# A nanobody on MutT: reading the interface one step at a time

The target is the DNA mismatch repair protein MutT from Bacillus (the sequence shown may be one domain of it), and the binder is a nanobody. Residues are numbered sequentially along each chain shown.

Target sequence: MGYIEDMRQLVGNRPLILVGAHVIIINEKNELLLQLRSEKNIWCIPGGALECGESLEETAKREIYEETGLITEDLQFFHMFSGTDFFSIYPNGDQVYGVMAVYVCHHFHGSLQVDKQESKDLRFYSFDTLPETLAPQHKLILPLINGLTINKGCPAD

Starting nanobody, the first current lead: QVQLQESGGGLVQAGGSLKLSCTASGLVLKYTPTGWFRQIARKKREFVASIRPGSRITNYLDSVKGRFIISRDDAKNTLYLQMNSLKPEDTAVYYCAAPRHKIRNIEGGEGDYWGQGTQVTVSS

This is the structural model for those sequences.
């Protein structure tokens, strides 16, 4: 059991503040990695919740390995999201105010590993053809994604 | 394919020390919650120690706290258990374990990956 499960046993469905890290993994074709969740037909930026004692970067690397099998090398902080737009009520009634750290990763290795208990699919998408069924809070990131198609440090793009 | 291989067990006198090793292949211990369990003769396996990925937060069975130290070498993908001030009641087969599916803590149940075990015998 992790931190969130322990807290839910104490507080039930009441609102919790959940800190998490997500990684925009971009391949050499400038495509981003999305995950199709097993419980829903919703595409998500892979990531997950902070555990006690972890830094956000450590959470990001751990969650990417857990969700995708990839080993990420350098993470670049992109943006932090919070506030009422990041409030969620889960199907079981759990209430969460999310604080979402978003990182970008251009350098990774390993092979994609789909854990069918967690994911239906893992796929790289062009920024021009993102799936319509993105998770609602990940859609709030979309206006900022255009900056990620500019190669870092390269003004000619 | 995941494989876990324990080593370092043996016979030691009470008050002595041993260091157990568990080498993993097919998973990355740096990102996986892992731990040690032991099985005392014909009893259910019991939790001994765990270490979380990243943070290295550790947990110990109360009876070994202060005597045993769990650690991990990420470069060698190897989990260790340094056992000090050993007592006859520490005599057991020691196993390393890792979760088969995404979980936050090592649970020690069915479906986990287990090594073959290494015998530790502490003589009085």
């Amino acid at each position: 059991m992790g931190y969130i499960e322990d807290m839910r046993q104490l507080v039930g469905n009441r609102p919790l503040i959940l800190v998490g890290a997500h990684v925009i993994i971009i391949n050499e074709k400038n495509e981003l990695l999305l995950q199709l969740r097993s419980e829903k037909n919703i595409w998500c930026i892979p990531g997950g919740a902070l555990e006690c004692g972890e830094s956000l970067e450590e959470t990001a690397k751990r969650e990417i390995y857990e969700e995708t099998g990839l080993i990420t090398e350098d993470l670049q902080f992109f943006h932090m999201f919070s506030g009422t737009d990041f409030f969620s009520i889960y199907p079981n009634g759990d209430q969460v105010y999310g604080v979402m750290a978003v990182y970008v990763c251009h350098h990774f290795h390993g092979s994609l590993q789909v854990d069918k208990q967690e994911s239906k699919d893992l796929r790289f998408y062009s920024f021009d053809t993102l799936p319509e069924t993105l998770a609602p809070q990940h859609k709030l990131i979309l206006p900022l994604i255009n900056g990620l198609t500019i190669n870092k440090g390269c003004p000619a793009d | 394919q995941v494989q876990l291989q324990e080593s370092g067990g043996g016979l030691v006198q009470a008050g002595g020390s041993l260091k157990l090793s568990c080498t993993a292949s097919g998973l990355v211990l740096k990102y996986t919650p892992t731990g040690w369990f032991r099985q005392i003769a014909r009893k259910k396996r019991e939790f001994v120690a765990s270490i979380r990925p990243g943070s290295r937060i550790t947990n110990y069975l109360d009876s070994v706290k202060g005597r045993f130290i769990i650690s991990r070498d990420d470069a060698k993908n190897t989990l260790y258990l340094q056992m000090n001030s050993l007592k006859p009641e520490d005599t057991a087969v020691y196993y390393c374990a890792a979760p088969r599916h995404k979980i936050r803590n090592i649970e020690g149940g069915e479906g986990d990956y287990w090594g073959q075990g290494t015998q530790v015998t502490v003589s009085s």

The structures here are computed models, and every effect on binding comes from a structure prediction model's scoring of the interface, not from a measurement.

## From Tyr65 across Gly53 to Met1

Step 1 combines L27Y in CDR1, S55I in CDR2 and N105Y in CDR3. In the starting design, the binder's Leu27 only grazes the target's Tyr65, Ser55 rests against Gly53, and Asn105 lies against Met1 and hydrogen-bonds to its backbone. Together, L27Y, S55I and N105Y in the binder are expected to lower affinity for the target by a large margin, so the lead stays as it was. The model finds no placement it trusts, which leaves no new contacts to read. One possible reason is size: all three replacements are bulkier than the residues they displace.

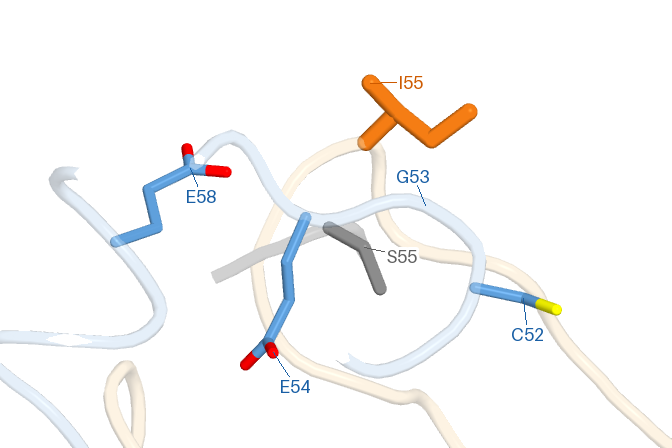
Close-up of S55I in the binder, with the old side chain in gray, the new one in orange and the target's Cys52, Gly53, Glu54 and Glu58 in blue. Only one of the repeated predictions is pictured each time, with dashes for its possible hydrogen bonds; a bond that most other predictions lack is treated as absent in the text.

Step 2 returns to that lead with P53R, G54R and N105L. Pro53 sits against the target's Arg62, its neighbor Gly54 comes only lightly near Glu58, and Asn105 holds Met1 as before. If P53R, G54R and N105L go ahead, the current lead is predicted to remain much the better binder of the target. Again the model cannot settle the complex. Arg53 would bring a positive charge toward the target's own positive Arg62, a plausible source of repulsion, though the three mutations cannot be separated.

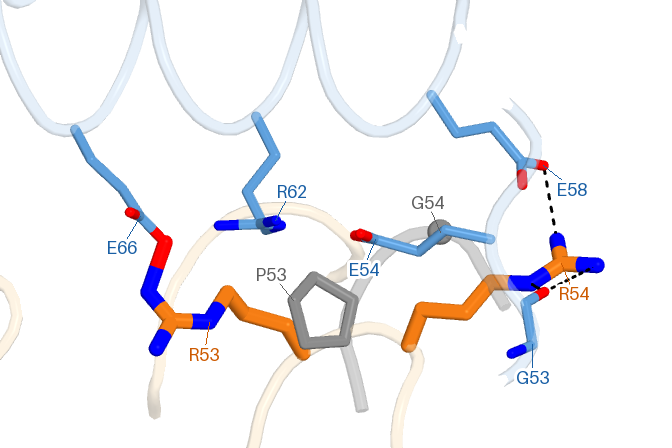
Close-up of P53R and G54R in the binder, with the target's Gly53, Glu54, Glu58, Arg62 and Glu66.

## The CDR2 tip beside Glu58

Step 3 brings T34S in CDR1, G54N in CDR2 and I106P in CDR3. Gly54 has only its light brush with the target's Glu58, while Thr34 and Ile106 make no steady contact with the target. Judged against the current lead, this variant's predicted hold on the target is firmer, and all three mutations are carried forward. Asn54 now lies against Glu54 and Glu58, hydrogen-bonding to Glu54 and to the backbone of Glu58. Elsewhere His101 gains a hydrogen bond to Asp115, while Arg104 loses its salt bridge with Glu66 and its contact with Gly2, and Asn105 gives up its hydrogen bond to Met1. A small polar side chain plausibly suits this acidic patch, but no variant tests G54N alone.

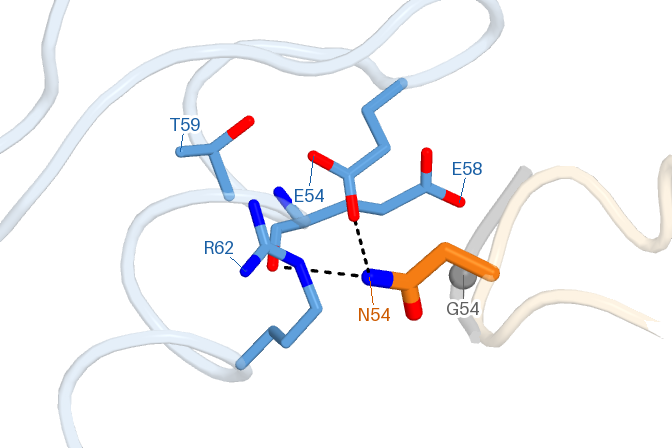
Close-up of G54N in the binder, with the target's Glu54, Glu58, Thr59 and Arg62.

Step 4 tries L27F, Y31F and N54L. Leu27 still touches Tyr65 only lightly. Tyr31 is well buried against the target's Lys61, Arg62 and Tyr65, and Asn54 has the polar contacts just described. L27F, Y31F and N54L in the binder are together expected to lower affinity for the target severely; the lead is unchanged. No reliable placement emerges. Leucine cannot form the side-chain hydrogen bonds that asparagine makes, and that loss may contribute.

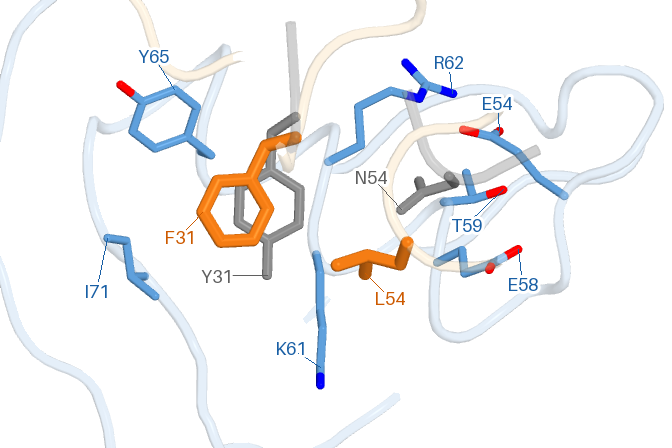
Close-up of Y31F and N54L in the binder, with the target's Glu54, Glu58, Thr59, Lys61, Arg62, Tyr65 and Ile71.

Step 5 combines G26H, Y31I and N54R. Gly26 lightly touches the target's Tyr65, and Tyr31 and Asn54 play the same parts as in step 4. If G26H, Y31I and N54R go ahead, the current lead is predicted to be by far the better binder of the target. The complex is not confidently placed. Arginine beside two glutamates looks favorable on charge, so charge alone does not account for the result; Y31I also removes an aromatic ring from its place beside Tyr65, which may matter more.

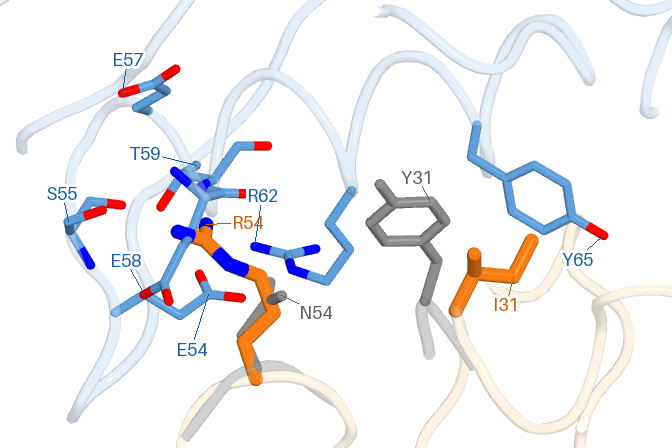
Close-up of N54R and Y31I, the variant laid onto the earlier design's pose, with the target's Glu54, Ser55, Glu57, Glu58, Thr59, Arg62 and Tyr65.

## CDR1 and CDR3 around Tyr65 and the acidic residues

Step 6 makes G26Y in CDR1 with K102Y and N105D in CDR3. Gly26 is at the edge of the target's Tyr65. Lys102 forms salt bridges with Glu63 and Glu67 and leans on Glu118, and Asn105 has only a faint contact with Met1. Judged against the current lead, this variant's predicted hold on the target is far looser, so nothing is kept. The model gives no dependable arrangement. Tyrosine has no positive charge to pair with those glutamates, a likely part of the cost.

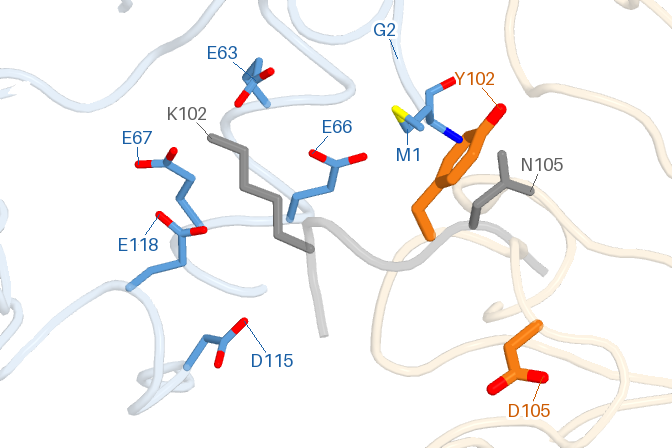
Close-up of K102Y and N105D, the variant laid onto the earlier design's pose, with the target's Met1, Gly2, Glu63, Glu66, Glu67, Asp115 and Glu118.

Step 7 pairs T32S in CDR1 with P99N in CDR3. Thr32 skims the target's Tyr65, and Pro99 has no steady target contact. T32S and P99N in the binder are expected to raise affinity for the target, and both join the lead. Ser32 still only skims Tyr65 and Asn99 still touches nothing steadily, but the whole pose shifts. Arg100 gains a hydrogen bond to Gln113, His101 settles against Glu66, and Lys102 trades its salt bridges with Glu63 and Glu67 for one with Glu51. The benefit may come through that shift, since the new side chains add no contacts of their own.

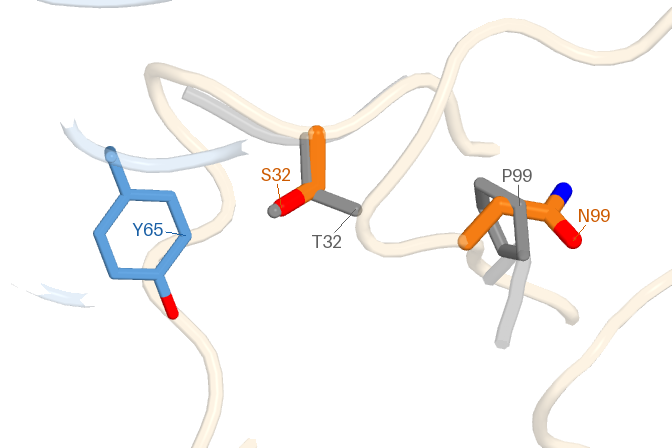
Close-up of T32S and P99N in the binder, with the target's Tyr65.

Step 8 takes this new lead and makes Y31V and R100K. Tyr31 is still held among Lys61, Arg62 and Tyr65. Arg100 lies against Tyr65 and Gln113, hydrogen-bonding to Gln113 and to the backbones of Tyr65, Glu66 and Gln113. If Y31V and R100K go ahead, the current lead is predicted to stay the better binder of the target by a wide gap. No trustworthy pose results. Valine offers neither the ring nor the hydroxyl of tyrosine, which may weaken the CDR1 contact.

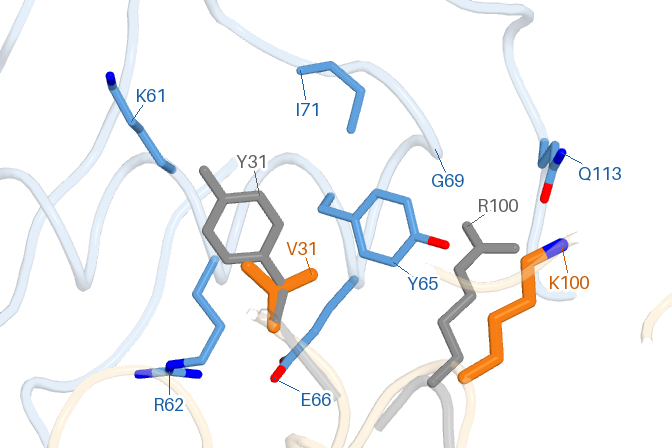
Close-up of R100K and Y31V, the variant laid onto the earlier design's pose, with the target's Lys61, Arg62, Tyr65, Glu66, Gly69, Ile71 and Gln113.

Step 9 keeps Tyr31 and combines R100K with R104Y. Arg100 has the hydrogen bonds listed in step 8, whereas Arg104 has only a slight contact with the target's Met1. Judged against the current lead, the variant's predicted hold on the target is much looser. This time the complex is placed: Lys100 only skims Tyr65, Glu66 and Gln113, Tyr104 has no steady contact, and His101 moves from Glu66 to Gln117. Lysine keeps the positive charge but has fewer groups for hydrogen bonding, which probably explains the thinner contact at position 100.

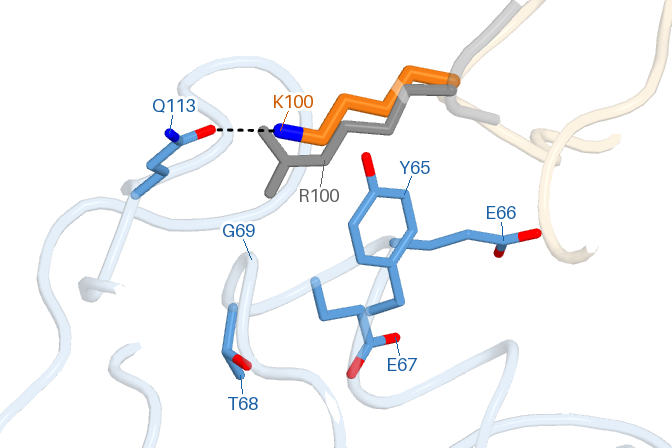
Close-up of R100K in the binder, with the target's Tyr65, Glu66, Glu67, Thr68, Gly69 and Gln113.

## The CDR3 tip near Glu66 and Asp115

Step 10 makes H101G, I103L and G111Y, all in CDR3. His101 lies against the target's Glu66 and Asp115 and hydrogen-bonds to Asp115. Ile103 has a marginal contact with Met1, and Gly111 has no steady one. H101G, I103L and G111Y in the binder are expected to raise affinity for the target, and all three are carried forward. Gly101 now only grazes Glu66 and Asp115, neither Leu103 nor Tyr111 touches the target steadily, and Lys102 swaps its Glu51 salt bridge for one with Glu63. Contacts are mostly lost here, so they do not explain the gain.

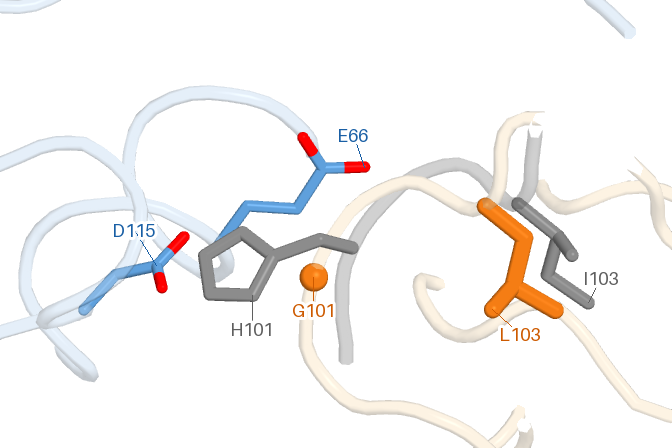
Close-up of H101G and I103L in the binder, with the target's Glu66 and Asp115.

Step 11 tries Y31S, S32W and R104E on the updated lead. Tyr31 remains against Lys61, Arg62 and Tyr65, Ser32 lightly meets Tyr65, and Arg104 is just within reach of Met1. If Y31S, S32W and R104E go ahead, the current lead is predicted to be the better binder of the target by a large margin. The model cannot fix a pose. Serine is too small to replace the broad aromatic contact of Tyr31, a likely contributor.

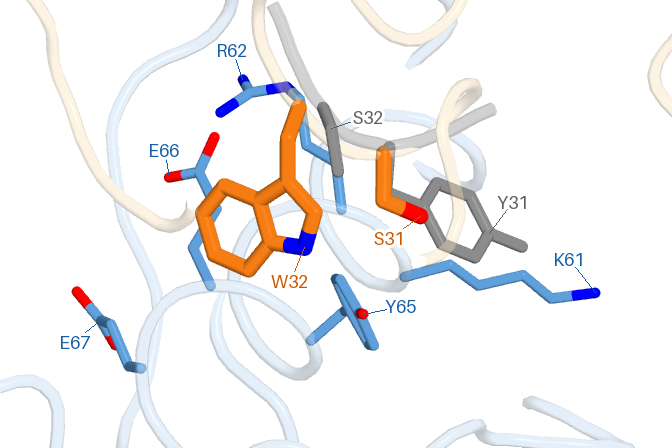
Close-up of Y31S and S32W, the variant laid onto the earlier design's pose, with the target's Lys61, Arg62, Tyr65, Glu66 and Glu67.

Step 12 combines V28Y, G101F and R104N. Val28 sits against the target's Tyr65 and Ile71, and its backbone hydrogen-bonds to Tyr65. Gly101 is lightly placed by Glu66 and Asp115, and Arg104 by Met1. Judged against the current lead, the variant's predicted hold on the target is far looser. Once more there is no firm placement to inspect. Phenylalanine would put a large nonpolar ring beside two acids, a poor match that may add to the loss.

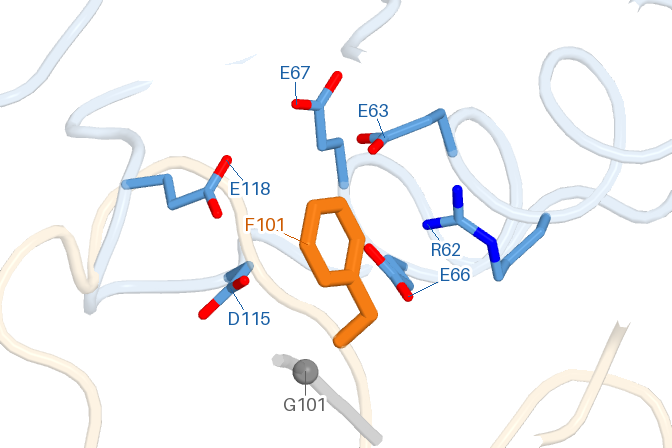
Close-up of G101F, the variant laid onto the earlier design's pose, with the target's Arg62, Glu63, Glu66, Glu67, Asp115 and Glu118.

## CDR2 and CDR3 together

Step 13 combines N54G, G101R and P106I. Asn54 hydrogen-bonds to Glu54 and to the backbone of Glu58, Gly101 grazes Glu66 and Asp115, and Pro106 grazes Met1. N54G, G101R and P106I in the binder are expected to lower affinity for the target greatly. Yet Arg101 gains salt bridges with Asp115 and Glu118 and leans on Glu66. Gly54 merely brushes Glu58, Ile106 has no steady contact, and Lys102 moves its salt bridge from Glu63 to Glu51 while its backbone hydrogen-bonds to Glu66. Losing the polar contacts of Asn54 may outweigh the added charge pairs.

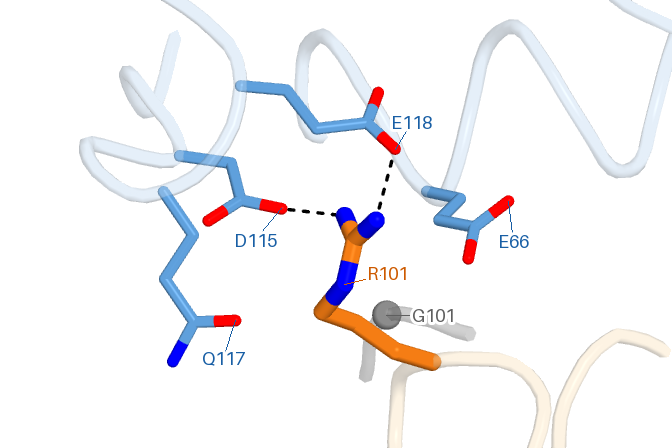
Close-up of G101R in the binder, with the target's Glu66, Asp115, Gln117 and Glu118.

Step 14 makes Y31E, R100Y and P106V. Tyr31 has its usual three neighbors, Arg100 lies against Tyr65 and hydrogen-bonds to Tyr65 and Gln113, and Pro106 is marginal at Met1. If Y31E, R100Y and P106V go ahead, the current lead is predicted to be much the better binder of the target. No confident arrangement is found. Glutamate could attract Lys61 and Arg62, but it lacks the aromatic ring that Tyr31 sets against Tyr65, which may count for more.

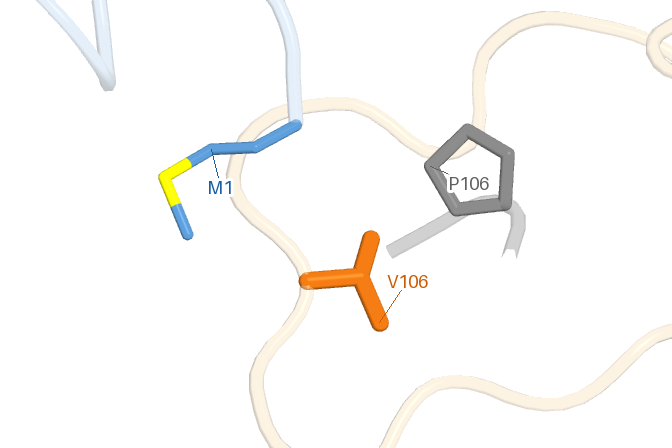
Close-up of P106V, the variant laid onto the earlier design's pose, with the target's Met1.

Step 15 makes N54F, S55T and P106G. Asn54 has its hydrogen bonds, Ser55 rests against Gly53, and Pro106 has its faint contact with Met1. Judged against the current lead, the variant's predicted hold on the target is far looser. Phe54 spreads over Glu58, Lys61 and Arg62, Thr55 touches Gly53 and Glu54, and Gly106 still grazes Met1. Tyr31 leaves Lys61 and Arg62 for Ile71, and Lys102 again exchanges Glu63 for Glu51. Phenylalanine adds surface but cannot replace asparagine's side-chain hydrogen bonds, a probable part of the loss.

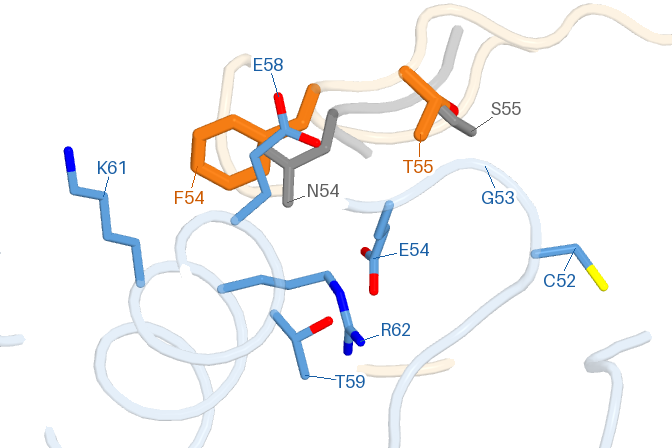
Close-up of N54F and S55T in the binder, with the target's Cys52, Gly53, Glu54, Glu58, Thr59, Lys61 and Arg62.

The overall best is therefore the lead set in step 10, carrying T32S, T34S, G54N, P99N, H101G, I103L, I106P and G111Y. It is predicted to bind far better than the starting design, with moderate confidence in its modelled interface.

Final nanobody: QVQLQESGGGLVQAGGSLKLSCTASGLVLKYSPSGWFRQIARKKREFVASIRPNSRITNYLDSVKGRFIISRDDAKNTLYLQMNSLKPEDTAVYYCAANRGKLRNPEGGEYDYWGQGTQVTVSS

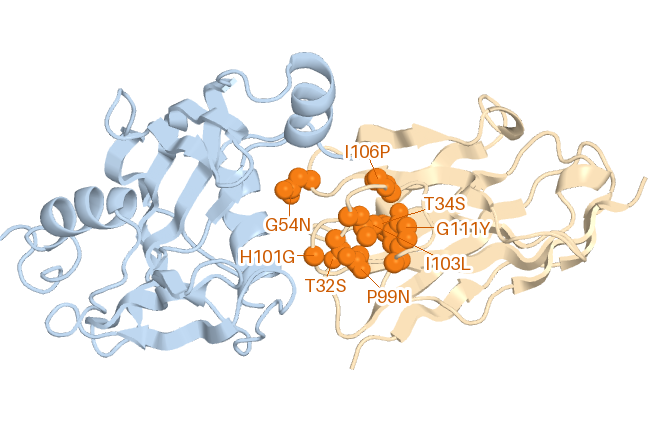
The whole final complex, with the target in pale blue, the binder in pale orange and the side chains that differ from the start as orange spheres.

## What this target wants from a binder

The predictions favor an aromatic, hydroxyl-bearing residue at position 31, against the target's Lys61, Arg62 and Tyr65. Phenylalanine, isoleucine, valine, serine and glutamate all appear in much weaker variants, though always with other mutations. Next to it, Val28 supplies a small nonpolar contact with Tyr65 and Ile71.

At position 54 they favor a small polar side chain that can hydrogen-bond beside Glu54 and Glu58. Glycine, leucine, arginine and phenylalanine all fare worse in combination. Pro53 and Ser55 are best left compact, and a positive charge at 53 is a risk near Arg62.

In CDR3, Arg100 seems to need its full hydrogen-bonding ability, not just its charge: lysine and tyrosine both come with large predicted losses. A positive residue at 102 suits the surrounding glutamates, and its salt-bridge partner can change. Position 101 appears to favor glycine over phenylalanine or arginine, even when arginine forms new salt bridges.

The broader caution is that more contacts do not guarantee a better predicted binder. Mutations far from steady contact accompany gains as well as losses, and because every step combines mutations, each of these lessons is a hypothesis worth testing one residue at a time.